Interviewer: The target is a putative beta-lactamase-inhibitor-like PepSY-like domain-containing protein from Spirosoma.

Target sequence: MRHLTPLVLLLGTLTGTIQAQLIPAKQVPIPVQQALRKLHPAVQHLQWERAAPYYEAIFTLNQNHRAIKFDVKGQVAETEVGIPITSLPPVISTYIKQHYPNERMQAAETVTKANGSMHYEIRITGMEVVFDKAGTYIEEEKD

Starting minibinder: SMWDEFKKFVKQNPKANEKDFEKFMKELLKREEEKNGGKKLSPAKRRRIFQYYEKIWRKIQRRR

The predicted pose of the binder on its target:
């Protein structure tokens, strides 16, 4: 009888980094799961990501994507909400057309932090462009 | 499922660029239509599904 090879996982950091970002719901702290259920009792296509020190729920609600970062106690640190590009303040659309004339706006989100501050993120090829709630340019976040 | 296929794509293609992701999503959505008797998804629904998976993919790409 030959010996069974020891169960040694040869997963490198790159492979582990990709897999470690997505986690099954059972690895999410109970207070975090309860916090999501209280905020949104019935979400669709729910996935969880470990983004230390946070747990991030990514899901669909009202046909748009949302993401919520929770601390380990279930307190909301940040909420991202997908919005129609047509709902953007016109100053944002004008800025994008003027400064990125060859780019198409691919997606738009609002990002709200725990303190209630809000900004817009606009997806174009290679980056997200960030605007405050008044529609004033803040920065580019290159991929 | 679409989710299982997406996880496989991410694992097998750690250096995928935006064009690779778009090609994968086009093929994924076509297979979903075939599973539903060839019924085409509306452009709005295709866009929403694409955006959902793109958001997850980009969050994964930002991790090291």
């Amino acid at each position: 009888m030959r010996h069974l090879t020891p169960l040694v996982l040869l997963l490198g950091t790159l492979t582990g980094t990709i897999q470690a970002q997505l986690i099954p719901a059972k690895q999410v702290p109970i207070p975090v799961q309860q916090a999501l259920r209280k905020l949104h009792p019935a979400v669709q296509h729910l996935q969880w990501e470990r983004a230390a020190p946070y747990y991030e729920a990514i899901f669909t609600l009202n046909q748009n994507h949302r993401a919520i970062k929770f601390d380990v106690k279930g307190q909301v640190a940040e909420t991202e909400v997908g919005i129609p590009i047509t709902s953007l303040p016109p100053v944002i659309s004008t800025y994008i057309k003027q400064h990125y004339p060859n780019e198409r706006m691919q997606a738009a989100e609002t990002v709200t932090k725990a303190n209630g501050s809000m900004h817009y993120e606009i997806r174009i090829t290679g980056m997200e462009v960030v605007f405050d709630k008044a529609g004033t340019y803040i920065e580019e976040e290159k991929d | 499922s679409m989710w299982d296929e997406f996880k496989k794509f991410v694992k097998q293609n750690p250096k995928a660029n935006e064009k690779d992701f778009e090609k994968f999503m086009k093929e994924l959505l076509k297979r979903e239509e075939e599973k539903n008797g060839g019924k085409k998804l509306s452009p709005a629904k295709r866009r929403r599904i694409f955006q959902y998976y793109e958001k997850i993919w980009r969050k994964i790409q930002r991790r090291r």

Designer: All structures and outcomes here are computed predictions, and real binding may differ.

Interviewer: What do R48→Q, R58→K and R63→K do in the binder's third helix?

Designer: The starting design has no reliable placement on the target, so these arginines have no contacts to assign. Together the swaps are predicted to diminish binding. The placement stays uncertain, leaving the loss unexplained.

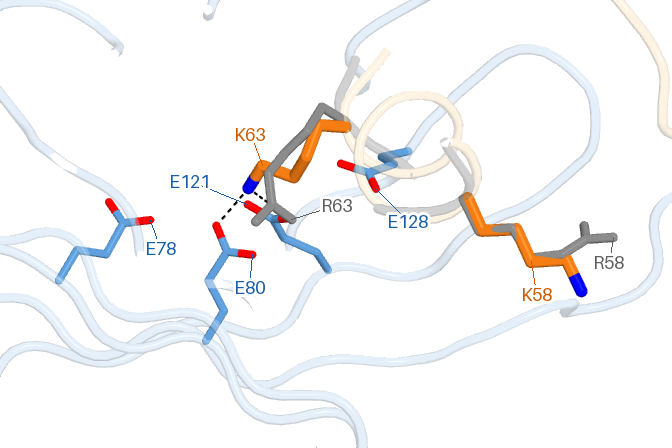
R63→K and R58→K near target E78, E80, E121 and E128, with the old binder overlaid on the new pose, old side chains gray, new ones orange and target residues blue. Throughout, dashed lines are the polar contacts of just the one model drawn; the discussion ignores those that don't recur across predictions.

Interviewer: What about R63→Q alone?

Designer: This neutralizes an arginine with no known partner near the binder's end. Predicted affinity falls relative to the start, and no dependable interface emerges to show why.

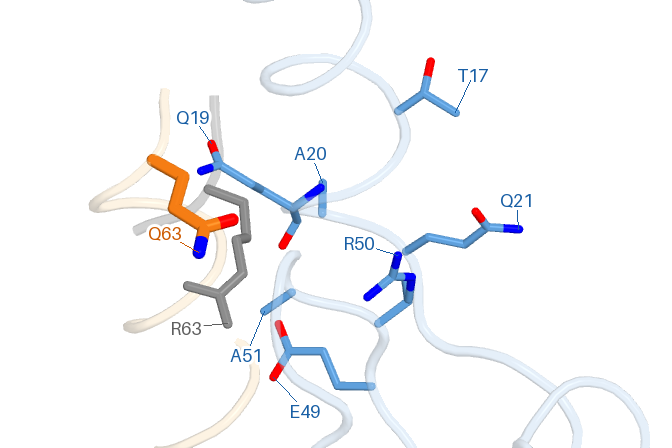
R63→Q with target Q19, A20, Q21 and E49.

Interviewer: And I60→H, in the same helix?

Designer: A hydrophobic residue, also without assignable contacts, gives way to a more polar ring. The variant is predicted to bind more weakly, and its position is too uncertain to suggest a cause.

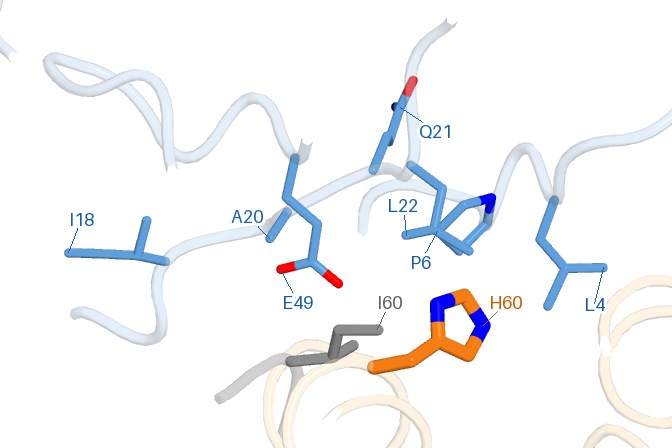
I60→H with target I18, A20, Q21 and L22.

Interviewer: What happens when R47→E reverses a charge?

Designer: Binder R47 lies early in the third helix, with no established partner. Predicted affinity is about the same and the docking remains unresolved, so the swap is not kept.

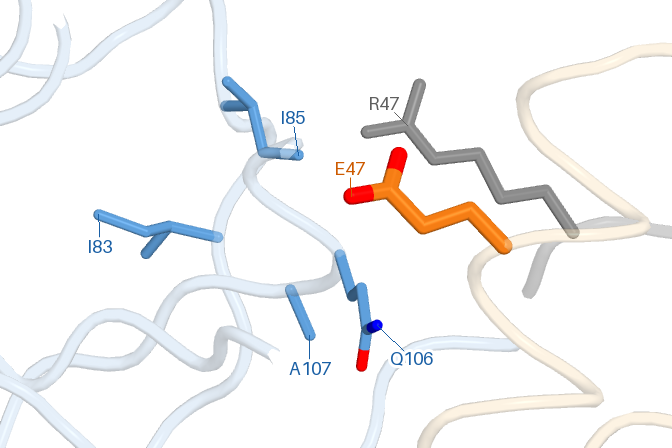
R47→E with target I83, I85, Q106 and A107.

Interviewer: How does P14→K fare?

Designer: The proline sits in the loop after the binder's first helix, its contacts unknown. This variant is inferior by the score. Losing proline might loosen the loop, but there is no trustworthy interface to support an explanation.

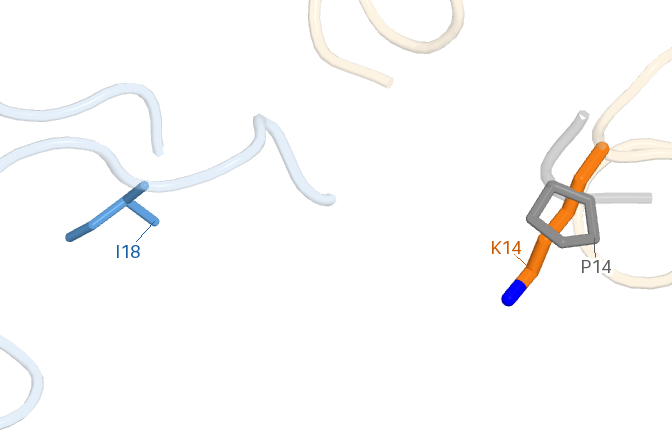
P14→K with target I18.

Interviewer: And K11→L?

Designer: That replaces a first-helix charge, again of unknown contacts, with a hydrophobic side chain. Predicted binding hardly changes, and the binder still finds no definite site. The start remains the best design so far.

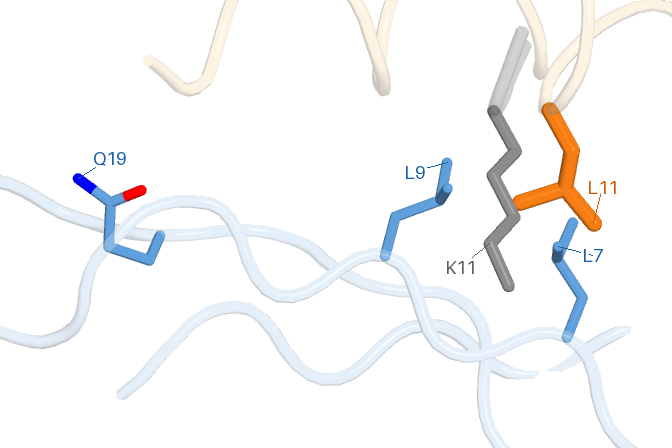
K11→L with target L7, L9 and Q19.

Interviewer: What about R48→F, Q61→V and R63→V together?

Designer: These third-helix residues, none with a defined partner, all become hydrophobic. The combination is predicted to destabilize the complex. With no credible placement, I cannot trace that to any one swap.

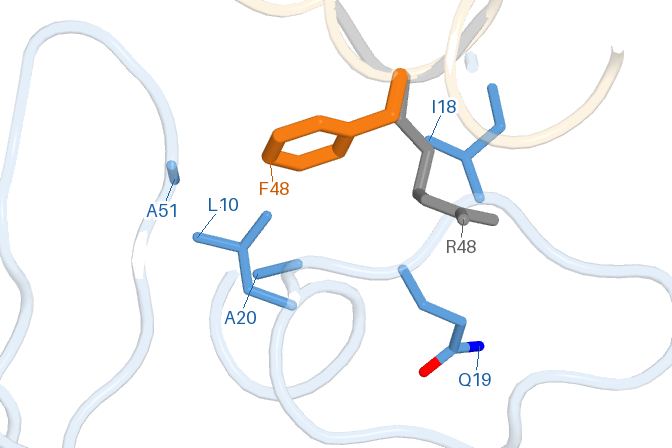
R48→F near target L10, I18, Q19 and A20, with the old binder overlaid on the new pose.

Interviewer: And A44→N with R47→E and R63→Q?

Designer: The old residues lie toward opposite ends of the third helix, without assignable contacts. Predicted affinity rises, making this the best design so far, and all three swaps carry forward.

The binder now has a well-defined position. Its N44 rests against target P84, its E47 touches target I85 and hydrogen bonds to that residue's backbone, and its Q63 meets target Q21. An acidic side chain can accept a hydrogen bond from a backbone NH, which arginine cannot. Yet R47→E alone is neutral and R63→Q alone is unfavorable, so the gain could come from A44→N or from the combination.

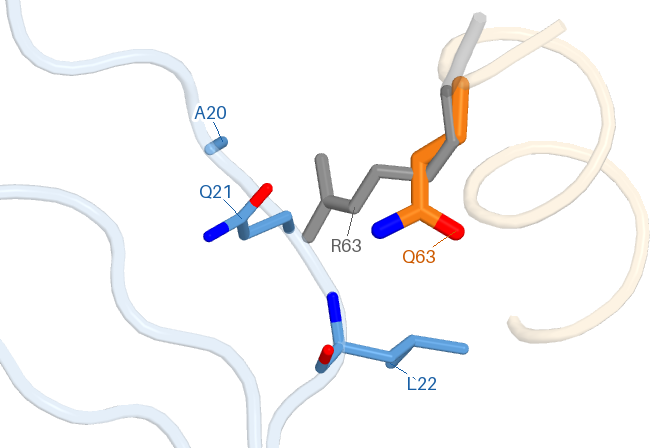
R63→Q near target A20, Q21 and L22, with the old binder overlaid on the new pose.

Interviewer: On that design, what does E54→F do?

Designer: Binder E54, midway along the third helix, lies against target R123 and forms a salt bridge with it. The variant is about level by the score and is not kept. Phenylalanine contacts target Q106, A107 and R123, while the binder shifts and loses packing at target P84 and I85. Binder E18 now pairs with target R123, so gains may offset losses.

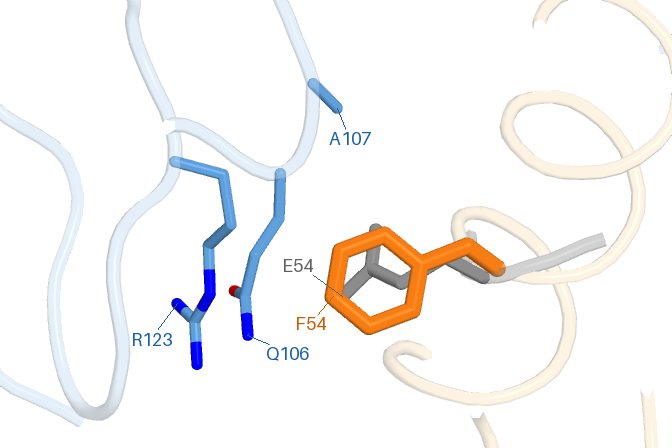
E54→F with target Q106, A107 and R123.

Interviewer: What about R48→Y?

Designer: Binder R48 leans against target N64. With tyrosine, predicted affinity falls sharply. The binder no longer has a reliable placement, so I can only suggest that a rigid, bulky ring fits this spot poorly.

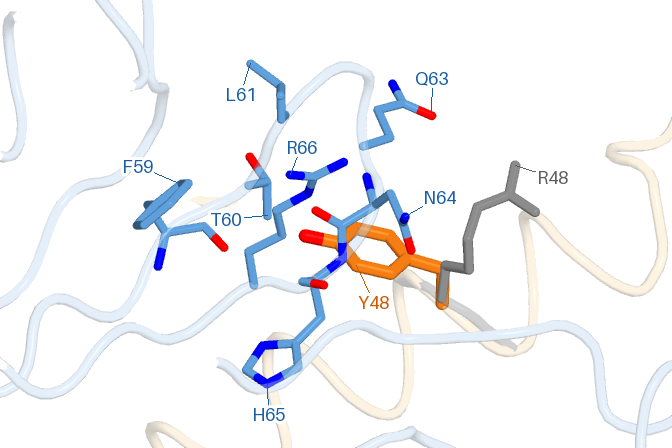
R48→Y overlaid on the earlier design's pose, near target Q63, N64 and H65.

Interviewer: And L41→I?

Designer: This leucine, in the loop before the binder's third helix, has no consistent contact with the target. Predicted binding is essentially unchanged, so leucine stays. Isoleucine makes no steady contact either, and binder N44 loses its packing against target P84 at little apparent cost.

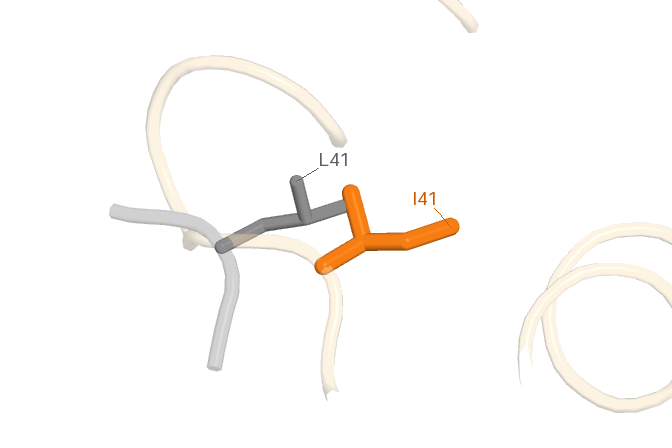
L41→I, with no target residue close enough to draw.

Interviewer: What does R48→Q do by itself?

Designer: It replaces that same arginine beside target N64. The swap is predicted to boost binding greatly and becomes part of the best design so far.

Glutamine keeps the contact with target N64, adds target G82 and hydrogen bonds to the backbone of target H65. Elsewhere, binder E22 settles against target T125 and binder Q63 against target A20, while binder R58 stops packing against target R123. A smaller, neutral amide probably suits this close approach to the backbone. The same swap appears in an earlier losing combination, so its value seems to depend on the surrounding sequence.

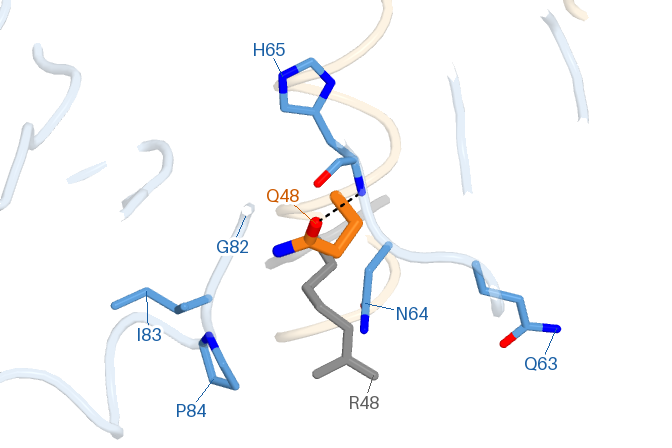
R48→Q with target N64, H65 and G82.

Interviewer: One helical turn along, what about Q51→L?

Designer: Binder Q51 touches target H65 and A107 and hydrogen bonds to target E109. The leucine variant is predicted to bind more tightly, so it is now the best design so far. Leucine gives up the hydrogen bond but nestles against those same residues, and binder K19 gains contact with target T125. Burying a nonpolar side chain here is probably worth more than the polar bond it replaces.

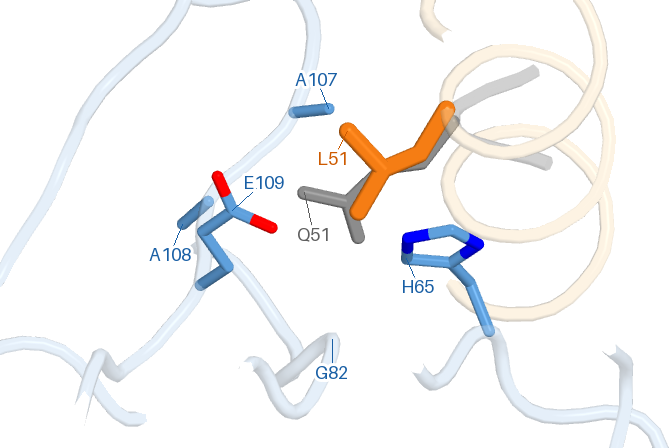
Q51→L with target H65, A107 and E109.

Interviewer: How does E54→K fare?

Designer: Binder E54 still pairs with target R123, though it also lies near the negative charge of target E128. The swap is predicted to destabilize the complex. Lysine stays against target R123, placing positive charges together, and binder K19 loses its contact with target T125. Since phenylalanine is tolerated here in an earlier design, repulsion is a likelier cause than simply losing the salt bridge.

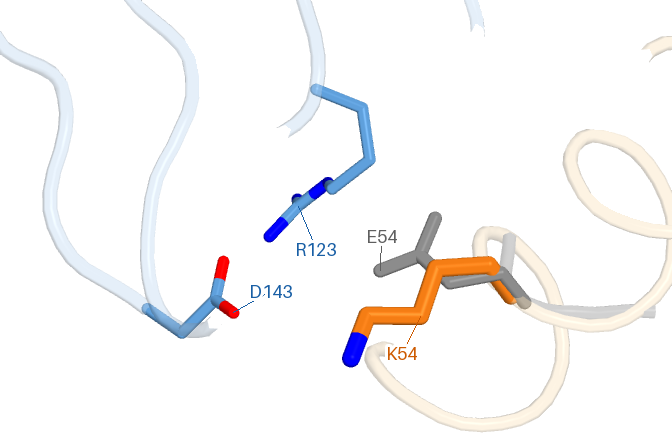
E54→K with target R123 and D143.

Interviewer: What about S1→E, K11→A and L51→F?

Designer: Binder S1 and K11 have no lasting target contacts, while binder L51 sits against target H65, A107 and E109. This variant is far inferior by the score. Phenylalanine retains those neighbors and reaches target A108, and the other new residues remain unengaged. Binder E18 replaces binder E22 in packing against target T125. The ring may be too large for the site, although the other swaps could contribute.

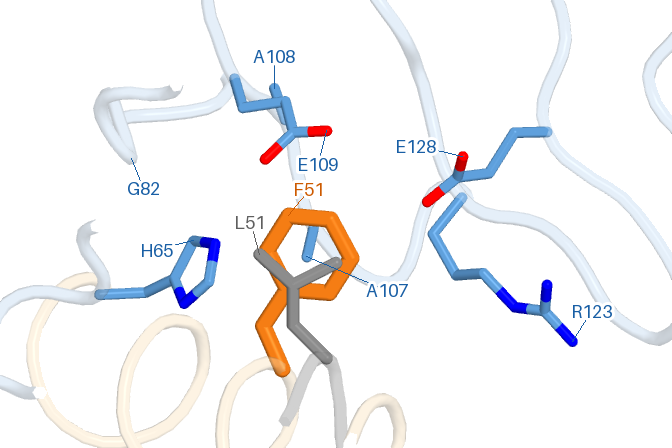
L51→F with target H65, A107, A108 and E109.

Interviewer: And R62→Q, Q63→E and R64→V, at the binder's C-terminus?

Designer: Binder R62 forms a salt bridge with target E49, binder Q63 rests on target Q21, and binder R64 only grazes target I18. Predicted affinity falls steeply, and the docking becomes uncertain. Removing positive charges and adding a negative one near target E49 plausibly spoils the attraction, but no single swap is isolated.

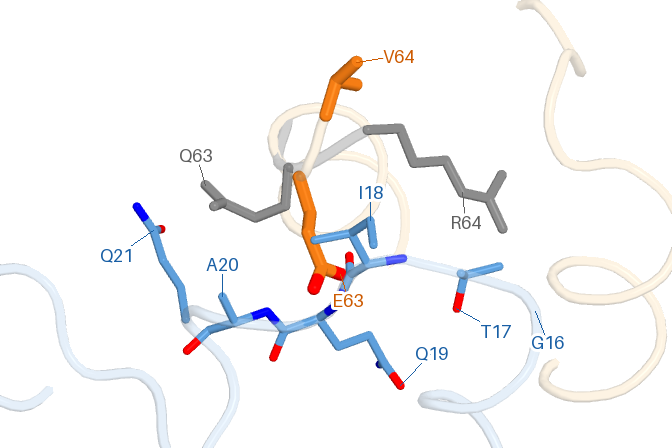
Q63→E and R64→V overlaid on the earlier design's pose, near target I18, Q19, A20 and Q21.

Interviewer: What does K45→Q do?

Designer: Binder K45, early in the third helix, just brushes target Q63. Predicted affinity holds about steady, and the swap is not kept. Glutamine makes the same glancing contact, suggesting that this charge matters little.

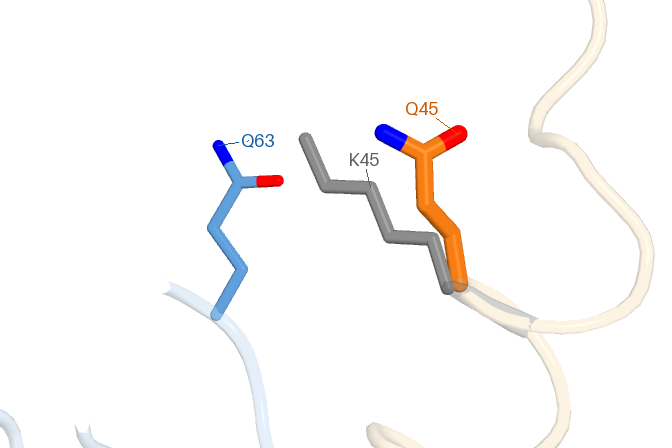
K45→Q with target Q63.

Interviewer: How about L51→G, E54→R and Q63→N?

Designer: The binder's leucine contacts target H65, A107 and E109, its glutamate pairs with target R123, and its glutamine meets target Q21. The variant is predicted to bind much more weakly.

The binder shifts, and glycine scarcely reaches target H65. Arginine hydrogen bonds to target Q106 and asparagine to target E49, but binder K19 and E22 lose their hold on target T125. Glycine removes packing and tends to weaken helices, which may outweigh the new bonds, though the swaps cannot be judged separately.

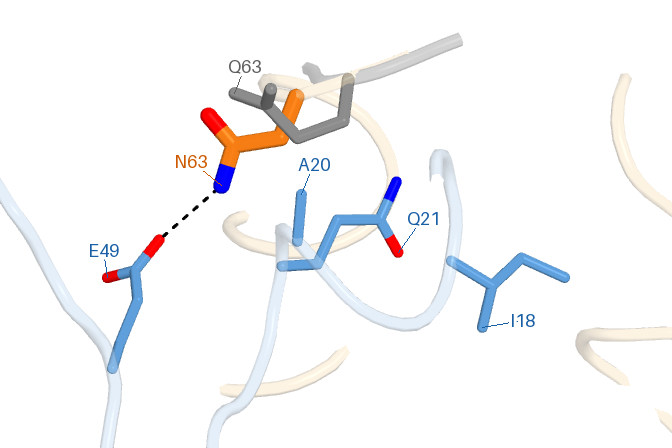
Q63→N with target I18, A20, Q21 and E49.

Interviewer: And K7→V, R58→K and R62→K?

Designer: Binder K7, in the first helix, has no regular target partner. Binder R58 forms a salt bridge with target D143 while lying near target R123, and binder R62 pairs with target E49. These swaps are predicted to diminish binding severely, and no dependable placement remains. Lysine preserves the charge, so arginine's reach and broader hydrogen bonding may matter. Valine could also unsettle the first helix.

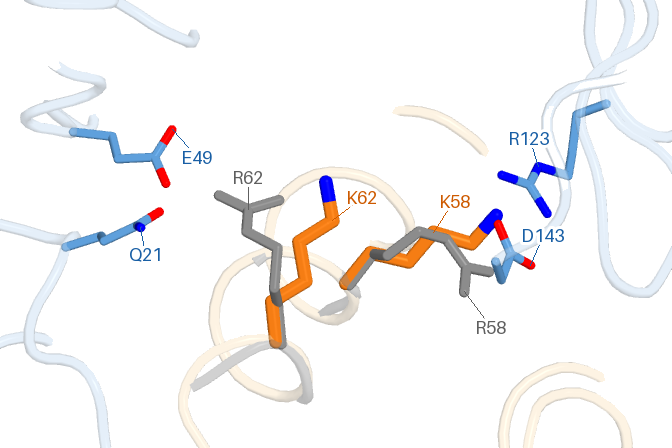
R58→K and R62→K overlaid on the earlier design's pose, near target Q21, E49, R123 and D143.

Interviewer: Which design is best overall?

Designer: The one carrying A44→N, R47→E, R48→Q, Q51→L and R63→Q. It has a confidently modelled interface and is predicted to bind far more tightly than the start.

Its sequence: SMWDEFKKFVKQNPKANEKDFEKFMKELLKREEEKNGGKKLSPNKREQIFLYYEKIWRKIQRQR

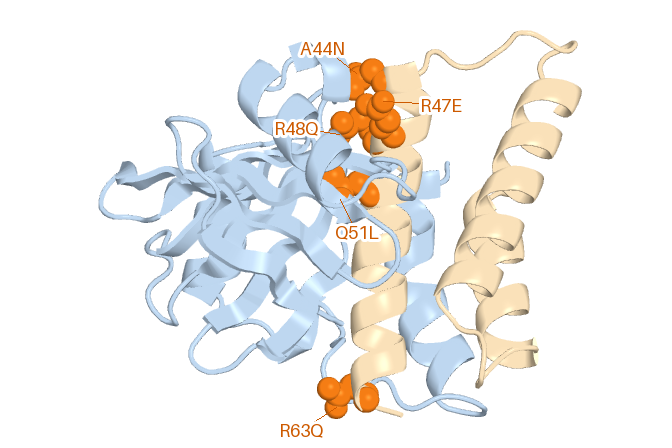
The whole final complex, with the target pale blue, the binder pale orange and side chains that differ from the start as orange spheres.

Interviewer: What does this target want from a binder?

Designer: The predictions favor an interface carried mainly by the binder's third helix. The clearest evidence supports glutamine at binder position 48, bonding to the backbone of target H65, and a medium-sized hydrophobe, leucine, at 51, against target H65, A107 and E109. Binder N44, E47 and Q63 are supported as a group, meeting target P84, I85 and Q21 respectively.

Further along, the model favors positive side chains facing target acids: binder K55 with target E80, E109 and E128, binder R58 with target D143, and binder K59 and R62 with target E49. Binder Y52 and I56 cover target I58, binder I60 meets target L22, and the second helix's E22 hydrogen bonds to target Q106 and T125. None of these is varied alone in the docked design, so their individual importance is less certain.

The predictions argue against tyrosine at binder position 48 and lysine at 54, beside target R123. More tentatively, because the swaps come in groups, they disfavor glycine or phenylalanine at binder position 51 and replacing the binder's arginines at 58 and 62.